The target is a PilZ domain-containing protein from Planctomycetota.

Target sequence: MEHQSREQQAQQALHEHCRAKASDARLRHGMLIDYPAMLKILDDRTIVRYPCGLRFDATPLRKGEFACLEPLGEHPGTGFCLFVHPHFQDQPDLLPLLIAYYIPSINYGDVAGHIEAEIFGSTLLGLEREHYYETLCAAADSLPG

Starting binder: NVLQLMINILELLEEVGDENPEPDEEKLEKVKEAVDKIKDEEDKKAFLKIMKRLFEYIMGPENMDIFEEWFG

Structure prediction before any mutation:
């Protein structure tokens, strides 16, 4: 425990920052984040730094993807579109879990990876990290094709 | 404490945006002092590489001269 590289310490700091951001979102938007609350979070610039629209469209998705995040321009300030597979459009209980996964990528770009996404999403939704991850995997496995 | 330094830098970067590029000068000076105290040059370089990527994403590539001014 005495020596972690500065790179490892930077990553751990980003993890803790993601947890804090998710906790702030719960304080502002409620302990139970349903789909309407998640839409409000996407408009809350203190939690989601840049604009993000939501579309149910499988065309941009690769096989096995439940969603993908696309920038609308070269600067994050121009906004993003989160394309969610239409399979989930009538499953609003899952949508907050799927959407939350992409918020660290909006805020931090390619510095945020799957670990940051899992930390943010599980903290926001009040789930154990492993359970959140397993639920996302099950969602991806439920996709036709 | 190195972890707290990095959290402070992240918070500083989130305070400074496209619309308000002026940081809290006292907070910035404390951060610059803490970074300068990192004695191992390889550690300092690795640390700043991650901070540079975050700065470029948040502030845009056109503002990287500001990063070099802060931590150059």
């Amino acid at each position: 425990m005495e020596h972690q590289s500065r790179e490892q310490q930077a990553q751990q700091a980003l993890h803790e920052h993601c947890r804090a951001k998710a906790s702030d979102a719960r304080l502002r938007h409620g302990m139970l984040i349903d789909y309407p609350a998640m839409l409000k979070i996407l408009d809350d610039r203190t939690i989601v730094r840049y604009p993000c629209g939501l579309r149910f469209d499988a065309t941009p998705l690769r096989k096995g993807e439940f969603a993908c995040l696309e920038p609308l321009g070269e600067h994050p300030g121009t906004g993003f579109c989160l394309f969610v597979h239409p399979h989930f459009q009538d499953q609003p209980d899952l949508l907050p879990l799927l959407i939350a996964y992409y918020i660290p990528s909006i805020n931090y770009g390619d510095v945020a990876g799957h670990i940051e996404a899992e930390i943010f999403g599980s903290t926001l939704l009040g789930l154990e990290r492993e359970h959140y991850y397993e639920t996302l995997c099950a969602a991806a496995d439920s996709l036709p094709g | 404490n190195v972890l707290q330094l990095m959290i402070n830098i992240l918070e500083l970067l989130e305070e400074v945006g496209d619309e308000n590029p002026e940081p809290d000068e006292e907070k910035l000076e404390k951060v610059k002092e803490a970074v300068d105290k990192i004695k191992d040059e390889e550690d300092k370089k690795a640390f700043l590489k991650i901070m540079k990527r975050l700065f470029e994403y948040i502030m845009g590539p056109e503002n990287m001269d500001i990063f070099e001014e802060w931590f150059g």

All structures and binding effects here are computed, not measured, so experiments might tell a different story.

What does V16I, in the binder's first helix, do to predicted binding?

Result: Predicted binding is essentially unchanged. Val16 only grazes target Arg49, while Ile16 makes a backbone hydrogen bond to it. The extra methyl group brings no evident benefit, and the starting binder remains the best design so far.

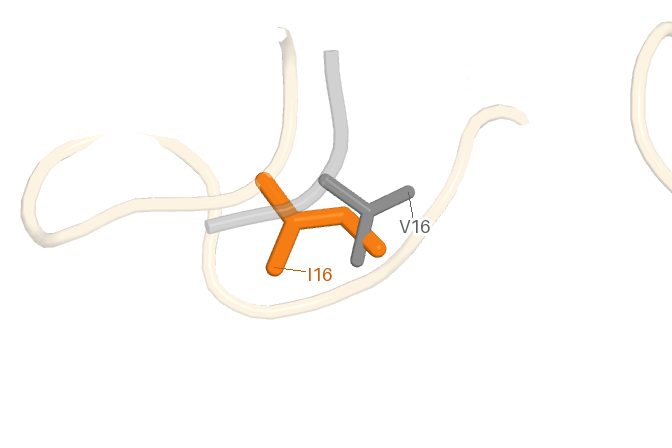
V16I, with no target residue near enough to draw; close-ups show the old side chain in gray, the new in orange and target residues in blue. The close-ups each come from a single predicted structure, whose polar contacts are dashed; some don't hold up in repeat predictions, and the text doesn't count them.

How does M6V, in the same helix, compare with the starting binder?

Result: It makes little difference to predicted binding and is not kept. Valine rests against target Ala10 and Ala13 just as methionine does, so a shorter nonpolar side chain appears sufficient for this patch.

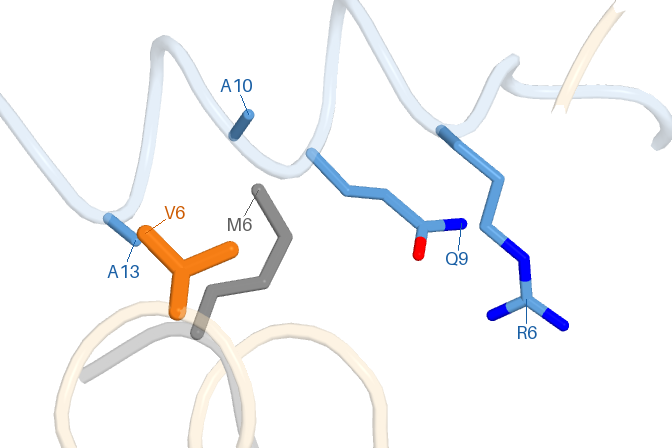
M6V with target Arg6, Gln9, Ala10 and Ala13.

What follows from E11D+E14N, which shortens two side chains on the first helix?

Result: Predicted binding stays about level, and neither substitution is retained. Binder Glu11 has no consistent partner, whereas Asp11 hydrogen-bonds to target His17. Asn14 keeps the backbone hydrogen bond to target Arg49 but lacks Glu14's salt bridge with target Lys21. The gain and loss may offset each other.

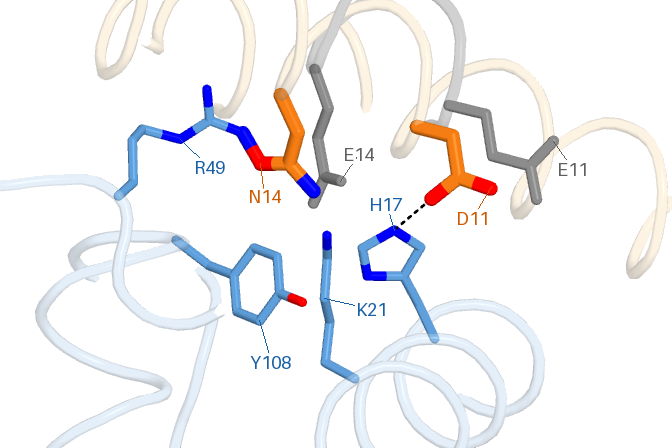
E11D+E14N with target His17, Lys21, Arg49 and Tyr108.

What is the effect of placing an aromatic ring at binder position 14 with E14Y?

Result: The substitution is expected to help, and this variant becomes the best design so far. Tyr14 gives up the salt bridge with target Lys21 but keeps the backbone hydrogen bond to Arg49. It also lies against the target's Arg49 and Tyr50 and hydrogen-bonds to the Asn107 backbone, while binder Asp18 gains a salt bridge with Arg49. A broad ring with a polar tip seems to suit a site offering both packing surface and backbone partners.

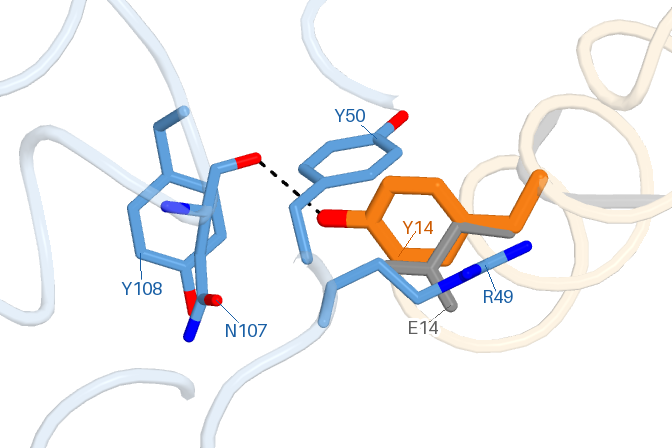
E14Y with target Arg49, Tyr50, Asn107 and Tyr108, the old binder superimposed on the new pose.

With Tyr14 in place, how does L3E+F47Q fare, making one residue polar in each of the binder's first and third helices?

Result: Predicted binding is greatly improved, and both substitutions are carried forward. Leu3 touches target Glu16, and Glu3 touches Ala13 as well. Gln47, like Phe47, only brushes target Ala10.

These small local differences do not explain so large an effect. The third helix may sit more favorably, since binder Asp43 gains a salt bridge with target Arg6, binder Ala46 meets that same arginine, and binder Lys49 meets target Glu7. Neither substitution is tested alone, so the credit belongs to the pair.

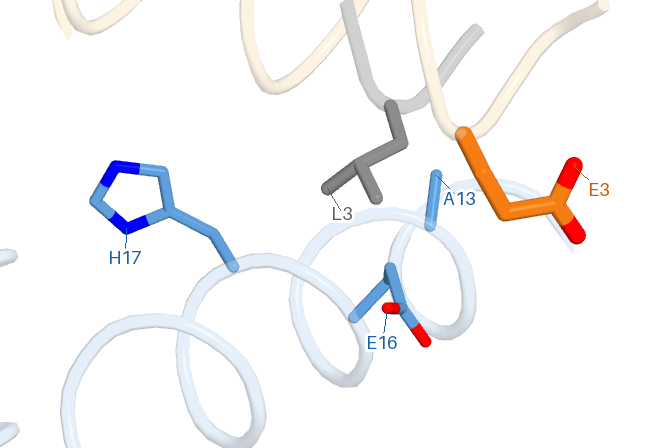
The L3E substitution with target Ala13, Glu16 and His17.

What happens when K49E+R53G replaces two basic residues in the third helix?

Result: The pair is expected to hurt badly and is discarded. In the best design so far, binder Lys49 forms a salt bridge with target Glu7. Binder Arg53 forms another with target Asp110, hydrogen-bonds to its backbone and leans on target Val111.

The variant cannot be placed reliably on the target, so its contacts are unknown. Glutamate could repel target Glu7, while glycine removes the arginine side chain and tends to destabilize helices. Either or both could be responsible.

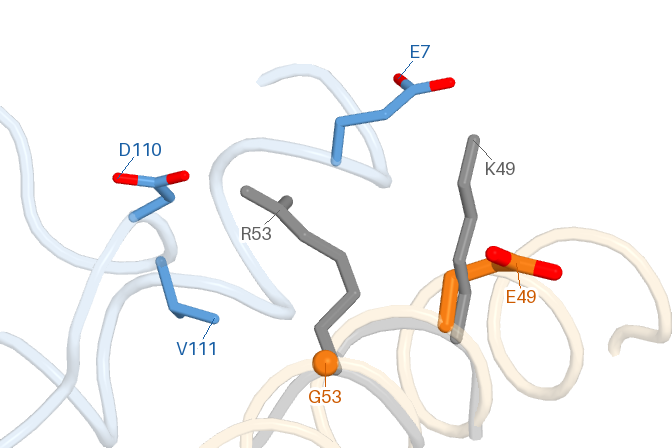
K49E+R53G with target Glu7, Asp110 and Val111.

What about D40R+L54P, which alters a binder loop and the third helix?

Result: Predicted binding is sharply reduced, so the variant is dropped. Binder Asp40 pairs with target Arg6, and binder Leu54 nestles against target Tyr108 and Val111. Neither replacement holds a lasting contact, and new bonds from binder Glu11 to target His17 and Lys21 do not compensate. Arginine puts like charges together and proline can break a helix, but their effects cannot be separated here.

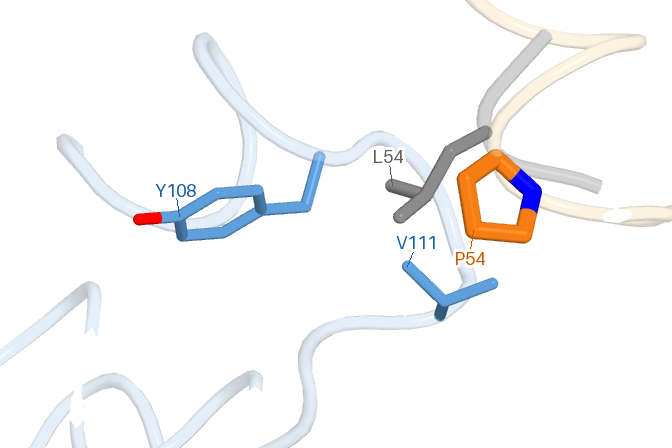
The L54P substitution with target Tyr108 and Val111.

Does I7T, a smaller and more polar residue in the first helix, alter the prediction?

Result: Predicted binding is about the same, and Ile7 stays. Isoleucine sits against target His17, which threonine scarcely reaches, and binder Val2 loses touch with target Ala13. Those contacts seem to contribute little.

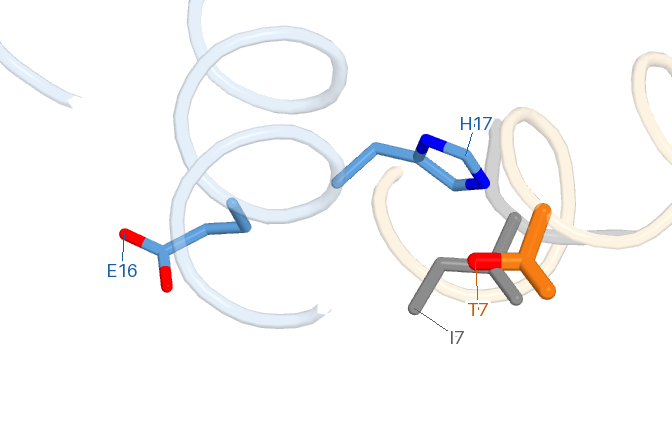
I7T with target Glu16 and His17.

How does a positive charge at that position, I7K, perform?

Result: A large drop in binding is predicted, and lysine is not adopted. Lys7 loses the contact with target His17 and only skims Ala13. Binder Val2 and Met6 lose contacts too, and binder Asp18 loses its salt bridge with target Arg49. Since threonine is tolerated with little His17 contact, a wider shift of the first helix in this particular design is a likelier cause.

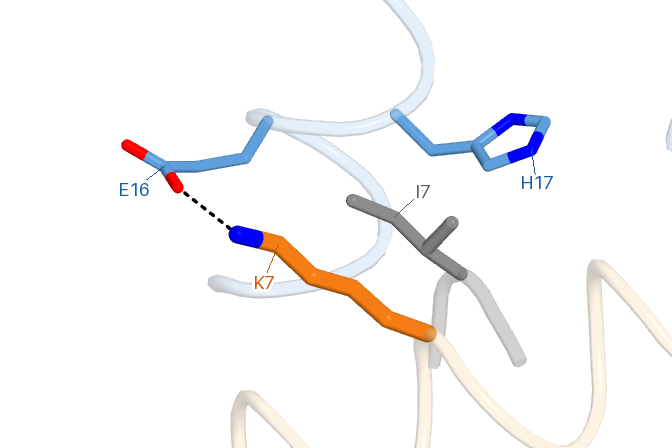
I7K with target Glu16 and His17.

What comes of E11Q, which turns an acid in the first helix into an amide?

Result: Predicted binding is improved, making this the best design so far. Where Glu11 has no regular partner, Gln11 both hydrogen-bonds to target His17 and rests against it. Nearby contacts rearrange, with binder Ile7 now meeting target Ala13 and Glu16.

The hydrogen bond may not be the whole reason, because Asp11 also makes one in a variant with no net gain. Glutamine's length and neutrality plausibly let it lie closely along the histidine.

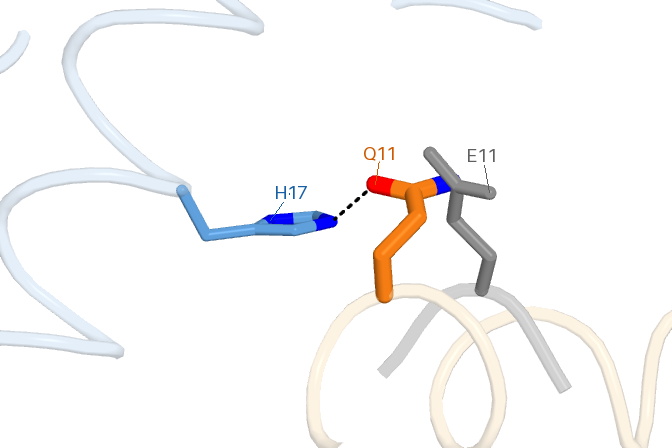
E11Q with target His17, the old binder superimposed on the new pose.

With Gln11 added, what does M6L+I58Y do across the first and third helices?

Result: Predicted binding hardly moves, and the pair is left out. Met6 contacts target Gln9 and Ala10, whereas Leu6 just grazes Ala13. Tyr58 exchanges Ile58's contact with target Arg49 for one with Tyr50, keeps the backbone hydrogen bond to His75 and adds a hydrogen bond to the Asn107 backbone. Binder Asp18 loses its salt bridge with target Arg49, so gains and losses may roughly balance.

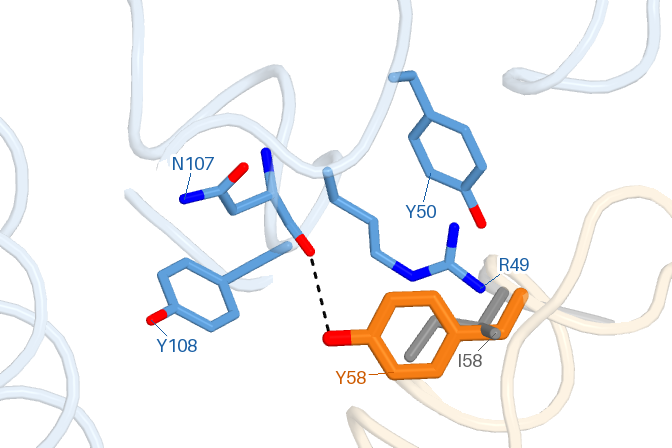
The I58Y substitution with target Arg49, Tyr50, Asn107 and Tyr108.

What is the outcome of D43N, an acid-to-amide change in the third helix?

Result: This substitution is expected to hurt, so Asp43 remains. Asparagine still touches target Arg6 but cannot form aspartate's salt bridge. As the two side chains are nearly the same size, the negative charge is probably what matters.

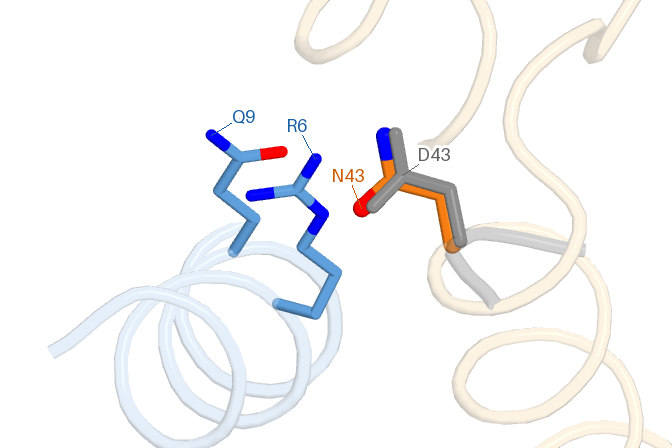
D43N with target Arg6 and Gln9.

How do two earlier substitutions behave when combined as I7K+I58Y?

Result: Predicted binding is roughly unchanged, and the variant is not taken further. Lys7 lies against target Glu16 and His17, in place of Ile7's Ala13 and Glu16. Tyr58 keeps contact with target Arg49 and hydrogen-bonds to the Asn107 backbone, but the bond to target His75 disappears.

Lysine at position 7 is therefore not always costly. This variant carries both Gln11 and Tyr58, which the earlier lysine variant lacks, and either might account for the difference.

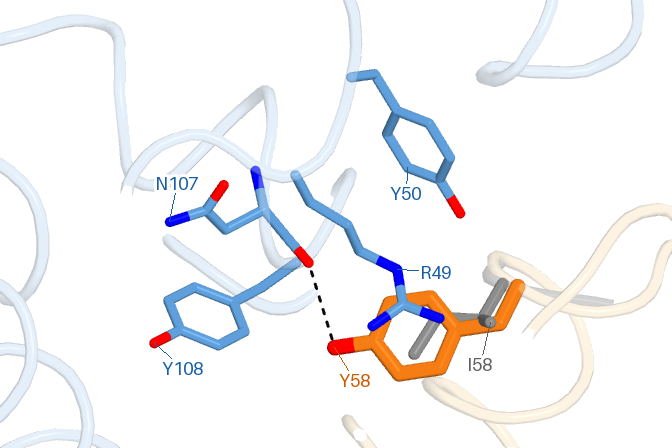
The I58Y substitution with target Arg49, Tyr50, Asn107 and Tyr108.

What does I50D, in the middle of the third helix, mean for predicted binding?

Result: Predicted binding falls steeply, and the substitution is rejected. Binder Ile50 fits among the target's Ala10, Gln11, Leu14 and Val111, a mostly nonpolar patch. With aspartate, no trustworthy bound arrangement emerges. The likely reason is the cost of burying a charge while losing hydrophobic packing.

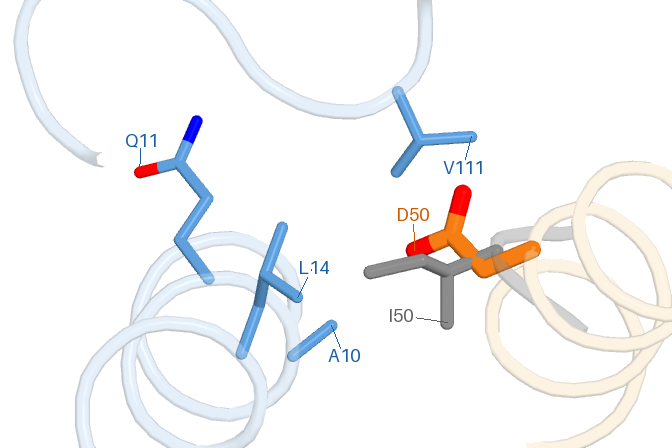
I50D with target Ala10, Gln11, Leu14 and Val111.

How does Y14H, a smaller ring in the first helix, compare with the best design so far?

Result: Predicted binding is reduced, so tyrosine stays. Tyr14 spans the target's His17, Lys21, Arg49, Asn107 and Tyr108. His14 keeps the backbone hydrogen bond to Arg49 but no longer reaches Lys21 or Tyr108, and binder Ile58 loses its contact with target Arg49. Histidine seems too small to fill the site as well.

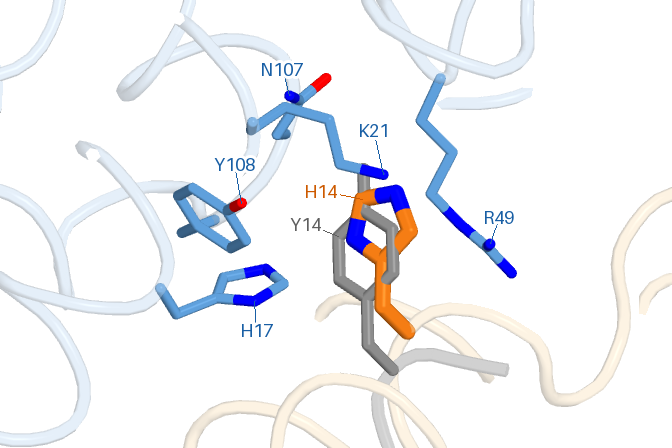
Y14H with target His17, Lys21, Arg49, Asn107 and Tyr108.

What happens when E3Q removes a charge near the start of the first helix?

Result: No clear change in binding is predicted, and Glu3 is retained. Glutamate rests on target Gln9, while glutamine makes only light contact with the target's Gln9, Gln12 and Ala13. A negative charge appears unnecessary here.

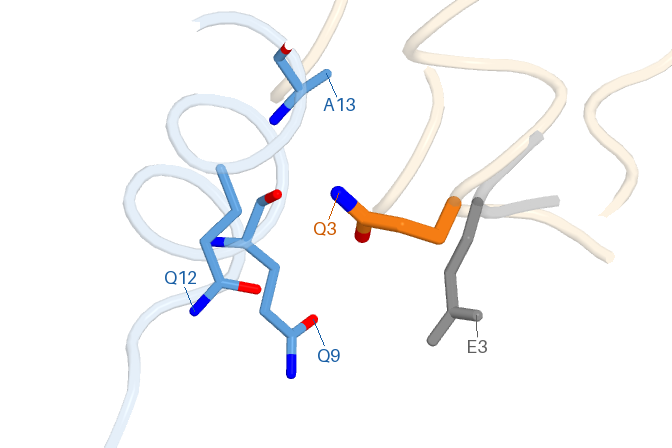
E3Q with target Gln9, Gln12 and Ala13.

The best design overall carries L3E+E11Q+E14Y+F47Q. Its predicted binding is greatly improved over the starting binder, and its interface is modelled with confidence.

Final binder: NVEQLMINILQLLYEVGDENPEPDEEKLEKVKEAVDKIKDEEDKKAQLKIMKRLFEYIMGPENMDIFEEWFG

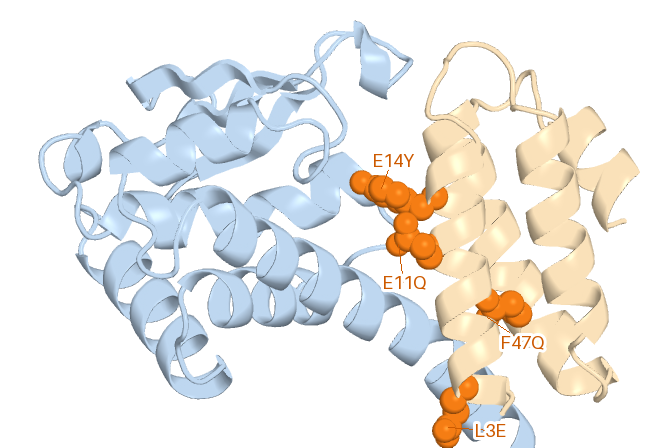
The final complex, with the target in pale blue, the binder in pale orange and side chains that differ from the start as orange spheres.

Against this target, the predictions favor a nonpolar center bordered by complementary charges. Binder Ile50 covers target Ala10, Leu14 and Val111, and binder Leu54 meets target Tyr108. Binder Leu10 contacts target Ala13 and Leu14, while binder Tyr57 lies along target residues 105 to 109, though neither is varied here. Binder position 14 does best with tyrosine, and position 11 with glutamine beside target His17.

Around that center, the favored design has acids at binder positions 40 and 43 facing target Arg6, and bases at 49 and 53 facing target Glu7 and Asp110. Of these charges, only Asp43 is tested alone. Polar residues at binder positions 3 and 47 are favored as a pair, while positions 6, 16 and 58 tolerate the alternatives tried.

The predictions argue against a charge at binder position 50, a smaller ring at 14 and a neutral residue at 43. They also disfavor the paired substitutions that reverse a salt-bridging charge and put glycine or proline into the third helix. Lysine at position 7 is a risk that depends on the rest of the design.